# Replacements in an antibody Fv against a Peptostreptococcus phage protein

Target, a phage protein from Peptostreptococcus: MAKKNVEKKENEAVQERVEELYDKQDFIDNAKELGYERYIVVGALFDCDKDRLSKKELDNLVNKFLRK

Starting Fv, numbered sequentially along each chain: VH: EVQLQESGPSLVKPSQTLSLTCSVTGDSITSGIWNWIRKFPGNKLEYMGYIYSPRNIAYNPSLESRISITRDTSKNQYYLQLNSVTTEDTATYFCARLPLSPKTDYWGQGTTLTVSS VL: QAVVTQESALTTSPGETVTLTCRSSTGAVDRRDFVNWVQEKPDHLFTGLIGGTSNRVPGVPARFSGSLIGDKAALTITGAQTEDEAIYFCALLYDDVFVFGGGTKLTVL

A model of the two together, with the target as the first chain:
């Protein structure tokens, strides 16, 4: 019984929303529209190895960069 | 070790264009944000602008009509051009890499420019 | 346009703790202002101390720390030393450029 519930929840998690991905330069070019200073977006992405990110991933990197 | 060295004229006449070079050794200029800062007589600092890439350049709004910052990655240099100078542009000019993530900052030793007729 | 204000001068003694402050005319200073602190010694020797409010630049002595105190940014020197006699500038990031304060002349006697 518990094993079937776990498998059902894992399948529902696999159906999570697909977030749109953007490249780093898109975020830098549009930093002001996102509510960020461009300098901060550059800094947050400086050590990021990924070429494309979601908005949520960028926001997390910015929060991490600023809270250091 | 990263070093920055400013070079250019020490004297310029009013209305002329100031051109300065920052030579960078010890790291690539593609791996940071590179700045121009000046210090006036009376010990006031003014941030002039930065270059990160050809698409990512910013200028102090007070200078935007006169300033240009460019780079040449093959020479590992970046440049300041300031048009239509006046005596109020007399200052010591510094190139610098300011702190960004884990990178150490570096400042050049400065080059003093006098604008005088 | 933003005006950044610092104490003009402070005096301390070796071994004492001193705090320099950095105030913005636009409101309370927060981490989004990305405050930098730099030290100037004779002859035009600039050294970055703090980036992004509190991140000590590698190689800077541990006695230097950055923080937010109330509405201001602060640079604290815990156990000041005679070689800390210098001018200290803060800079805040506004509209993609930094704005420098007027600098604080720290005397260590």
């Amino acid at each position: 019984m518990a094993k079937k519930n776990v498998e059902k929840k894992e399948n529902e998690a696999v159906q999570e929303r697909v977030e749109e991905l953007y490249d780093k330069q898109d975020f830098i070019d549009n930093a002001k529209e996102l509510g960020y200073e461009r300098y901060i977006v550059v800094g947050a992405l400086f050590d990021c190895d990924k070429d494309r990110l979601s908005k949520k991933e960028l926001d997390n990197l910015v929060n991490k960069f600023l809270r250091k | 070790e990263v070093q920055l060295q400013e070079s250019g004229p020490s004297l310029v006449k009013p209305s002329q264009t100031l051109s300065l070079t920052c030579s960078v050794t010890g790291d690539s200029i593609t791996s940071g944000i590179w700045n121009w800062i000046r210090k006036f007589p009376g010990n006031k600092l003014e941030y002039m602008g930065y270059i990160y890439s050809p698409r990512n350049i910013a200028y102090n709004p007070s200078l935007e009509s006169r300033i240009s910052i460019t780079r040449d990655t093959s020479k590992n240099q970046y440049y300041l051009q300031l048009n239509s100078v006046t005596t109020e542009d007399t200052a010591t000019y510094f190139c610098a890499r300011l702190p960004l993530s884990p990178k150490t900052d570096y400042w050049g030793q400065g080059t003093t420019l006098t604008v005088s007729s | 346009q933003a005006v950044v204000t610092q104490e003009s001068a402070l005096t301390t003694s070796p071994g004492e703790t001193v705090t320099l402050t950095c105030r913005s005319s636009t409101g309370a200073v927060d981490r989004r202002d990305f405050v930098n602190w730099v030290q100037e010694k004779p002859d035009h020797l600039f050294t970055g101390l703090i980036g992004g409010t509190s991140n000590r630049v590698p190689g800077v002595p541990a006695r230097f720390s950055g923080s937010l105190i109330g509405d201001k940014a602060a640079l604290t020197i815990t156990g000041a030393q005679t070689e800390d006699e210098a001018i200290y500038f803060c800079a805040l990031l506004y509209d993609d450029v930094f704005v420098f304060g007027g600098g604080t002349k720290l005397t260590v006697l």

All structures and binding effects described here are computed predictions, not measurements.

## Binder contacts with target E37 to I40

The likely effect of H:Y50V/H:P102E/L:L93K is that predicted binding gets far weaker than in the starting design. Before the change, heavy-chain H:Y50 in CDR-H2 hydrogen-bonds to target R38 and rests against Y39, while H:P102 in CDR-H3 only grazes target D47. Light-chain L:L93 in CDR-L3 lies against target E37, Y39 and I40. The variant cannot be placed reliably, so its contacts are unknown. Removing the tyrosine and putting a charge beside hydrophobic I40 are both plausible costs.

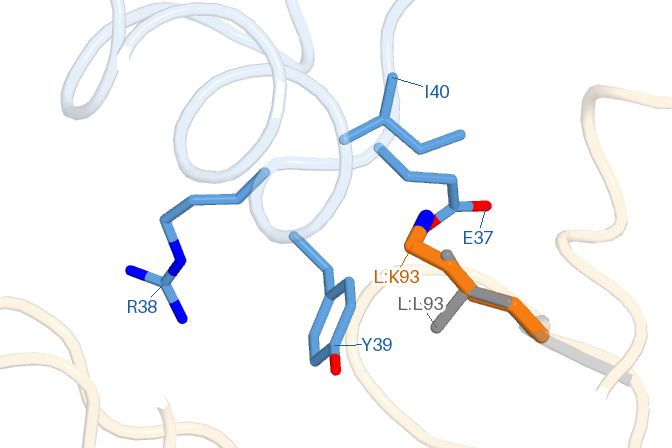
L:L93K is overlaid on the earlier pose, with the old side chain gray, the new one orange, and target E37, R38, Y39 and I40 blue. Dashes in these pictures mark polar contacts in a single prediction; only those that persist from model to model count as bonds in the text.

According to the prediction, H:S31F/H:N56Y/L:D96V makes the binder far worse at holding the target. H:S31 in CDR-H1 and H:N56 in CDR-H2 start with marginal contacts. L:D96 in CDR-L3, however, forms a salt bridge with target R38 and hydrogen bonds with E37 and the Y39 backbone. Valine cannot supply the salt bridge, a possible cause, but no dependable structure emerges and the added aromatic rings may also interfere.

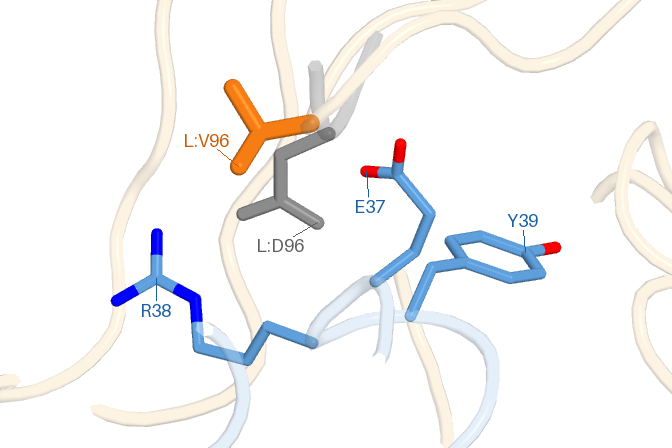
L:D96V is overlaid on the earlier pose beside target E37, R38 and Y39.

H:Y50M/H:Y52V/L:F34M is a predicted loss for binding. H:M50 gives up the tyrosine's hydrogen bond to target R38 and its packing against Y39. H:V52 in CDR-H2 still meets target V42, and L:M34 in CDR-L1 keeps Y39 and F65 while adding I40. Target Y39 gains a hydrogen bond from the H:P99 backbone and loses that with L:D96. The aromatic rings may fit this surface better than smaller or more flexible groups, although their contributions cannot be separated.

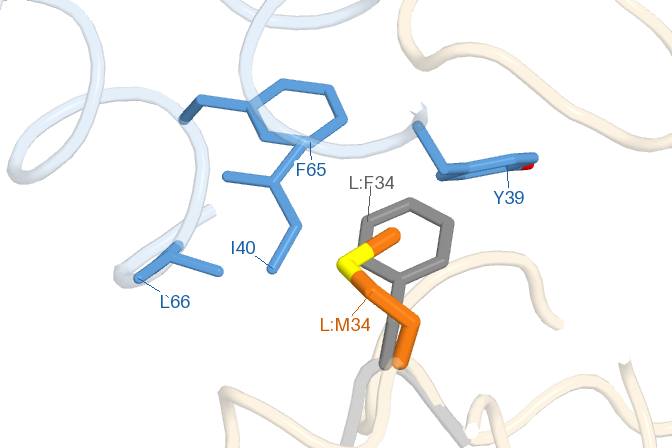
L:F34M is shown with target Y39, I40, F65 and L66.

## CDR-H3 and the light chain around target Y39 and F65

With H:L100G, the binder is predicted to outperform the running best. The CDR-H3 leucine lies against target Y39, G43, F46 and F65, all in helices, whereas glycine only brushes F65. H:P102 now packs against target F46, and H:Y50 loses its hydrogen bond to R38. These contacts do not readily explain the gain, though glycine may let the loop settle differently in this sequence context. H:L100G is carried forward.

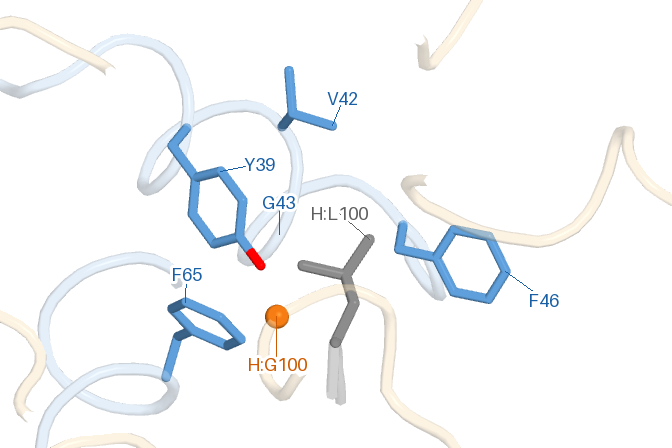
H:L100G is shown with target Y39, V42, G43, F46 and F65.

The expected effect of L:F34L/L:G51R/L:L93I is that binding gets weaker. In the running best, L:F34 spans target Y39, I40, F65 and L66, but leucine reaches only Y39 and F65. L:I93 also loses I40, and H:P102 leaves F46. The new framework arginine, L:R51, offers just a glancing contact with target K68. Thinner coverage of the hydrophobic patch around I40 is a reasonable explanation.

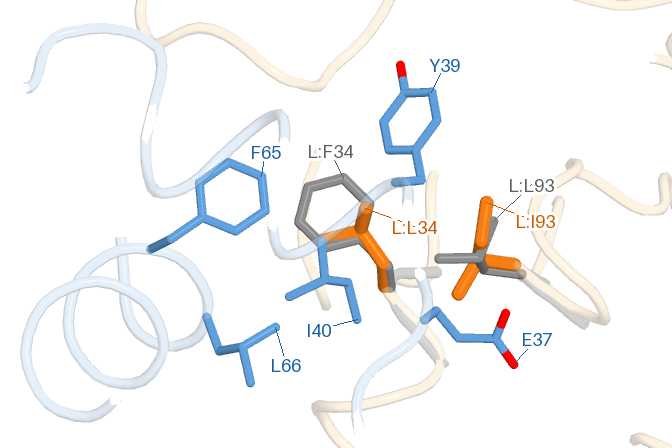
L:F34L and L:L93I are shown with target E37, Y39, I40, F65 and L66.

In the prediction, H:G32A/H:G100P/L:L93F leaves the binder much worse at holding the target. H:A32 in CDR-H1 remains at the edge of target F46, and H:P100 adds packing against Y39, G43 and F65. However, L:F93 loses I40 and L:F34 loses Y39 and L66. L:D96 trades its hydrogen bond to the Y39 backbone for a salt bridge with target K32. The rigid proline or the larger phenylalanine may disturb the seating of the light chain.

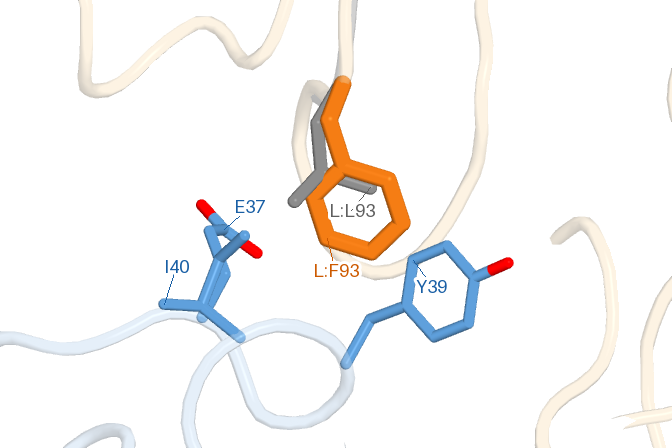
L:L93F is shown with target E37, Y39 and I40.

H:L98E is a large computed loss for binding. This CDR-H3 leucine makes only slight contact with target Y39, and the variant yields no reliable complex. Lost contact alone hardly accounts for the result. A carboxylate may be costly to bury here, or the leucine may support the shape of the loop.

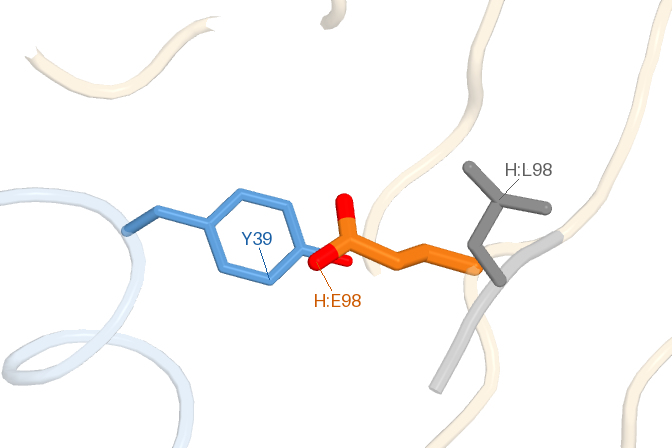
H:L98E is overlaid on the earlier pose beside target Y39.

## CDR-L2 and the target's C-terminal end

With L:N55V, the modelled binder performs like the running best. The asparagine lies against target K68 and hydrogen-bonds to its backbone, while valine keeps only the packing. That bond seems to add little, perhaps because water competes for it at the chain end. L:N55 is retained.

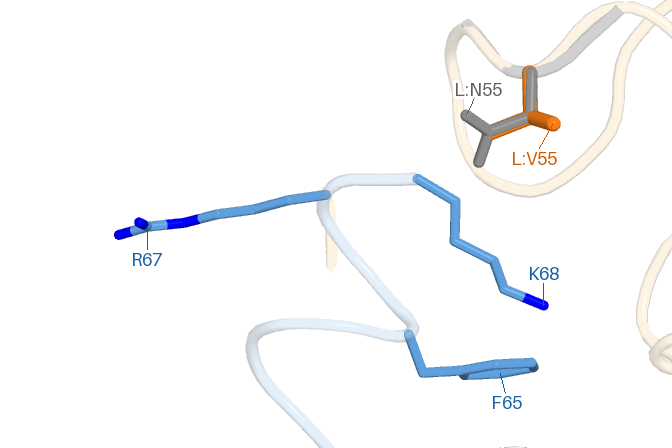
L:N55V is shown with target F65, R67 and K68.

The predicted effect of L:G52R is that binding gets neither stronger nor weaker. Glycine skims target L66 and K68, whereas arginine packs against F65 and hydrogen-bonds to its backbone. H:P102 also gains contact with target G43. The cost of ordering a long, flexible side chain may offset these additions, and the replacement is not kept.

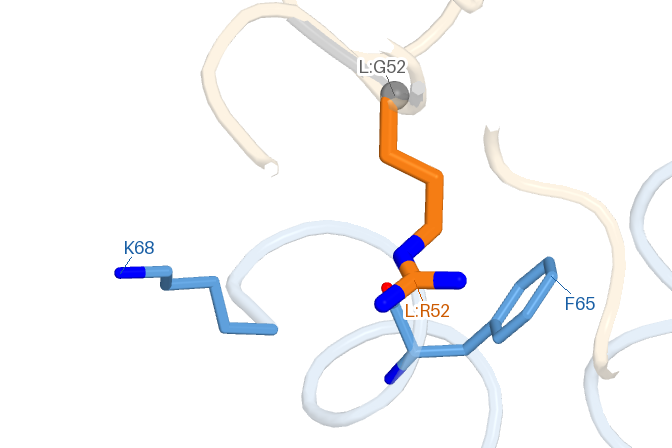
L:G52R is shown with target F65 and K68.

## The heavy chain along target Q25 to F46

According to the prediction, H:S31N/H:Y52I/H:R55K makes the binder worse at holding the target. H:N31 stays marginal to target F46, and H:I52 keeps V42 but loses F46. In CDR-H2, H:R55 packs against target Q25 and forms a salt bridge with D29, and lysine preserves neither interaction. H:N56 switches its hydrogen bond from Q25 to R38, L:D96 pairs with K32, and L:D95 approaches the similarly charged E37. Arginine's reach and tyrosine's broad ring may both matter, but neither is tested alone.

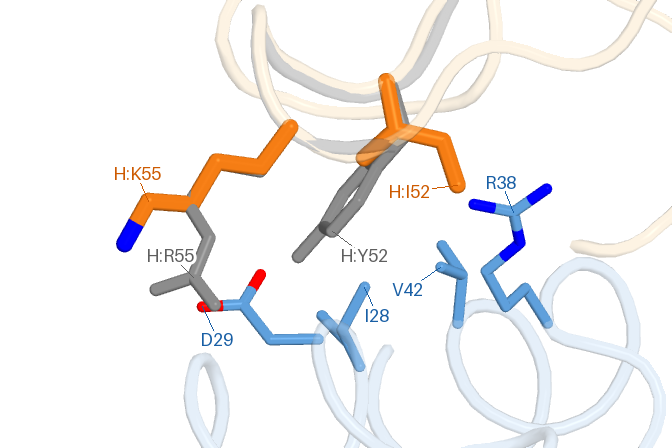
H:Y52I and H:R55K are shown with target I28, D29, R38 and V42, with the old binder overlaid on the new pose.

H:N56T/H:A58S/H:K103H is a predicted gain for binding. H:T56 keeps the asparagine's hydrogen bond to target Q25 and contact with I28, and adds packing against R38. Threonine's hydroxyl and methyl groups plausibly suit this mixed polar and nonpolar surface. Nearby H:S58, like alanine, only grazes R38. In CDR-H3, H:H103 brushes target F65 and K68, where lysine has no steady contact. The H:Y50 hydrogen bond to R38 returns, while L:D95 loses a salt bridge with K32. No single replacement can take the credit, and all three are carried forward.

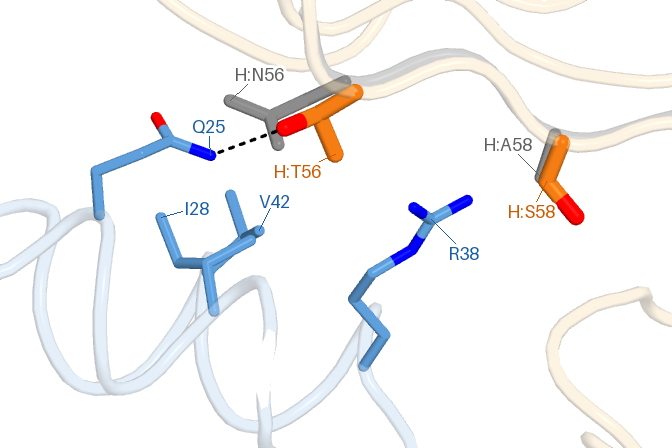
H:N56T and H:A58S are shown with target Q25, I28, R38 and V42.

Assessed with H:N35D, the binder is expected to perform like the running best, which stays unchanged. This CDR-H1 position loses its faint contact with target Y39, and H:Y50 again loses its hydrogen bond to R38. Together with H:L100G, this suggests that the bond is dispensable.

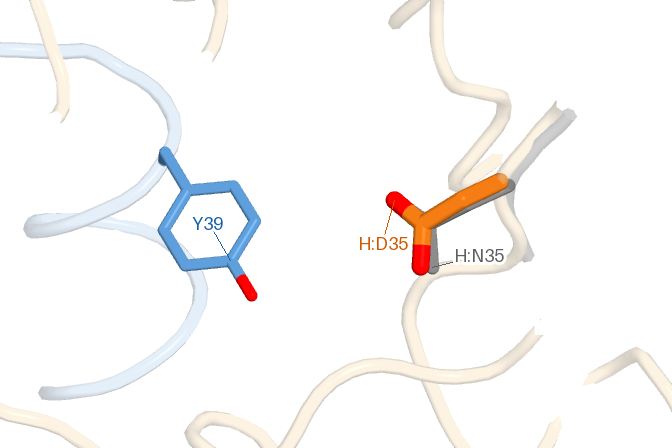
H:N35D is shown with target Y39.

## Loops facing target K68, D29 and E37

L:N55R is expected to make binding neither stronger nor weaker. Like valine earlier, arginine stays against target K68 without the hydrogen bond to its backbone. L:R31 in CDR-L1 also loses its packing against target L66. Position L:55 appears tolerant of quite different chemistry, and the asparagine stays.

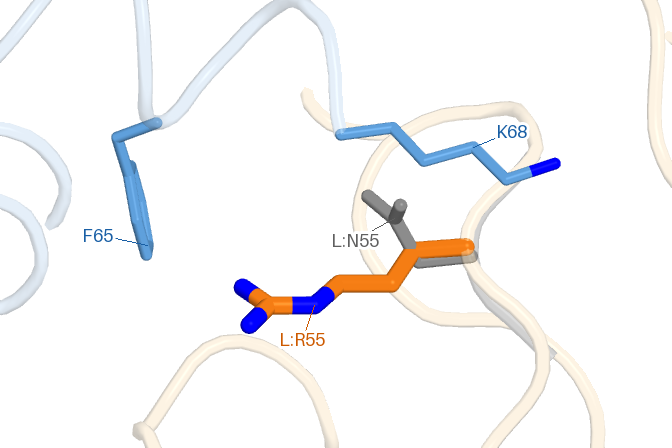
L:N55R is shown with target F65 and K68.

The prediction is that H:R55Y/H:L98I/L:D95P makes the binder far worse at holding the target. H:Y55 loses the salt bridge with target D29 and scarcely reaches Q25. In CDR-L3, both L:P95 and L:D96 lack the former backbone hydrogen bonds to target E37. H:I98 gains a backbone hydrogen bond to Y39, but the H:Y50 bond to R38 and the L:R31 packing against L66 disappear. Proline has no amide hydrogen and restricts the backbone, so a distorted CDR-L3 may compound the lost charge pair.

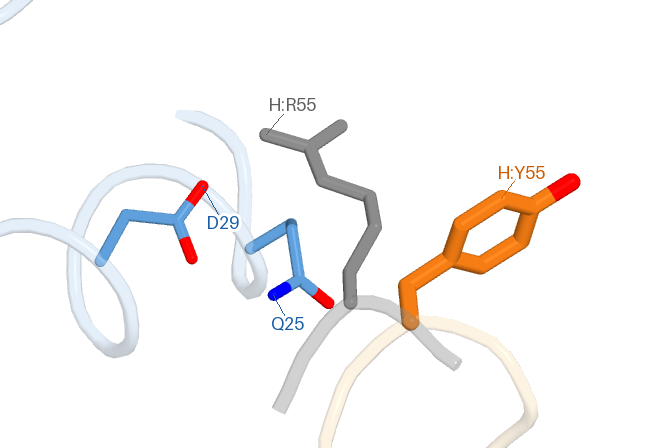
H:R55Y is shown with target Q25 and D29.

## CDR-H1 and CDR-H3 near target F46

H:S31E is computed to be binding-neutral. Serine and glutamate both make only glancing contact with target F46, so the added charge can probably remain in solvent. The replacement is not adopted.

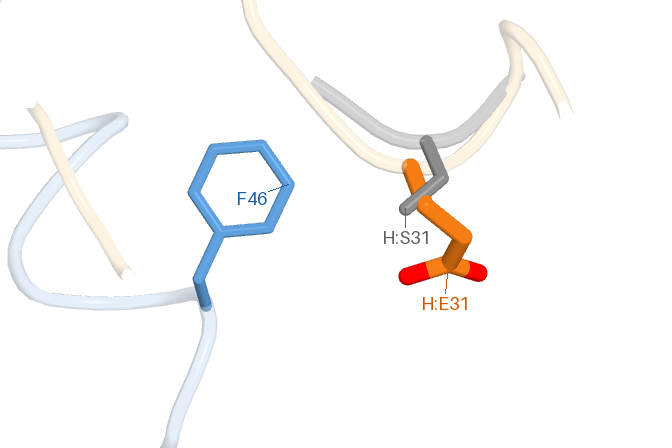
H:S31E is shown with target F46.

With H:G32F/H:I57E/L:F98V, the modelled binder underperforms the running best by a wide margin. H:F32 gains packing against target G43 and F46, but H:E57 in CDR-H2 loses the isoleucine's backbone hydrogen bond to R38 and forms no salt bridge in return. In CDR-L3, L:V98 hardly reaches target Y39, against which the phenylalanine rests. L:F34 also loses Y39, and L:R31 no longer packs against L66. The losses around R38 and Y39 probably outweigh the new contact, whose bulk may itself shift the binder.

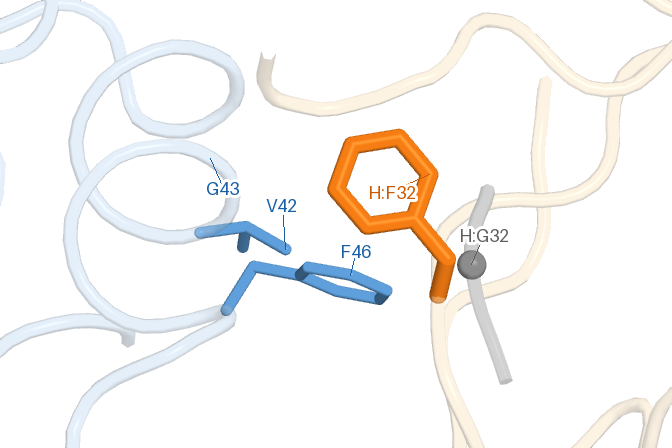
H:G32F is shown with target V42, G43 and F46.

The likely effect of the reversion H:G100L is that predicted binding stays about the same. Glycine only brushes target G43 and F65, while leucine packs against both and against F46. H:H103 also gains packing and a hydrogen bond with target D47. Glycine's earlier advantage therefore seems to depend on the surrounding sequence, possibly including position H:103. The running best keeps H:G100.

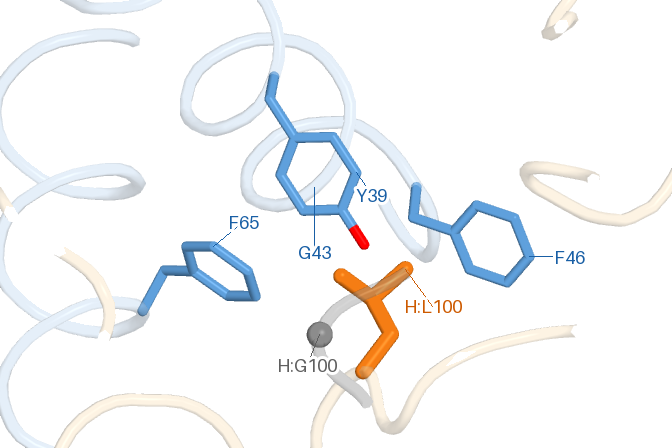
H:G100L is shown with target Y39, G43, F46 and F65.

## The whole interface

The overall best design carries H:N56T/H:A58S/H:L100G/H:K103H with an unchanged light chain, and is predicted to bind far better than the starting design.

Final Fv: VH: EVQLQESGPSLVKPSQTLSLTCSVTGDSITSGIWNWIRKFPGNKLEYMGYIYSPRTISYNPSLESRISITRDTSKNQYYLQLNSVTTEDTATYFCARLPGSPHTDYWGQGTTLTVSS VL: QAVVTQESALTTSPGETVTLTCRSSTGAVDRRDFVNWVQEKPDHLFTGLIGGTSNRVPGVPARFSGSLIGDKAALTITGAQTEDEAIYFCALLYDDVFVFGGGTKLTVL

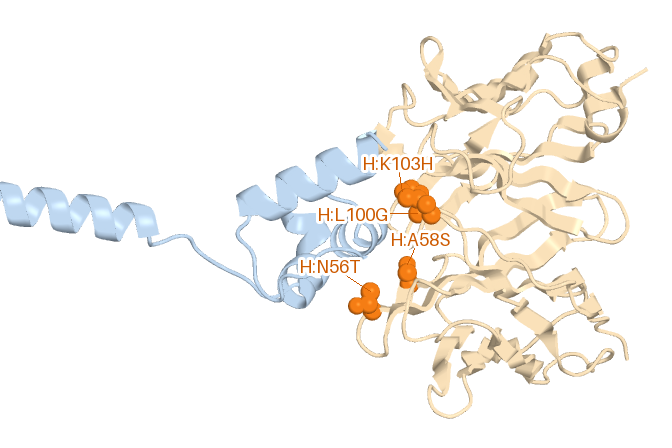
The final complex is shown with the target pale blue, the binder pale orange, and the side chains that differ from the start as orange spheres.

The predictions favor a binder that surrounds target Y39 and its hydrophobic neighbors with aromatic side chains at H:50, H:52, L:34 and L:98, alongside aliphatic H:I33 and L:L93. Around this core they favor arginine at H:55 for target D29, aspartate at L:96 for R38, and a small polar residue such as threonine at H:56 for Q25. The backbones of H:I57, H:P99, L:D95 and L:D96 hydrogen-bond to target E37 through Y39, while L:R31 holds the C-terminal end. Most of these preferences are inferred from contacts and combined replacements.

Positions H:31, H:35, L:52 and L:55 tolerate the single replacements tried without predicted benefit, and H:100 accepts glycine or leucine in the final context. The clearest thing to avoid is glutamate at H:98. With less certainty about each individual replacement, the predictions also disfavor shrinking the aromatic residues, replacing L:L93, breaking the salt bridges to D29 and R38, and placing proline at L:95 or H:100. Overall, they favor preserving the fit around target R38, Y39 and I40 over adding contacts at its edges.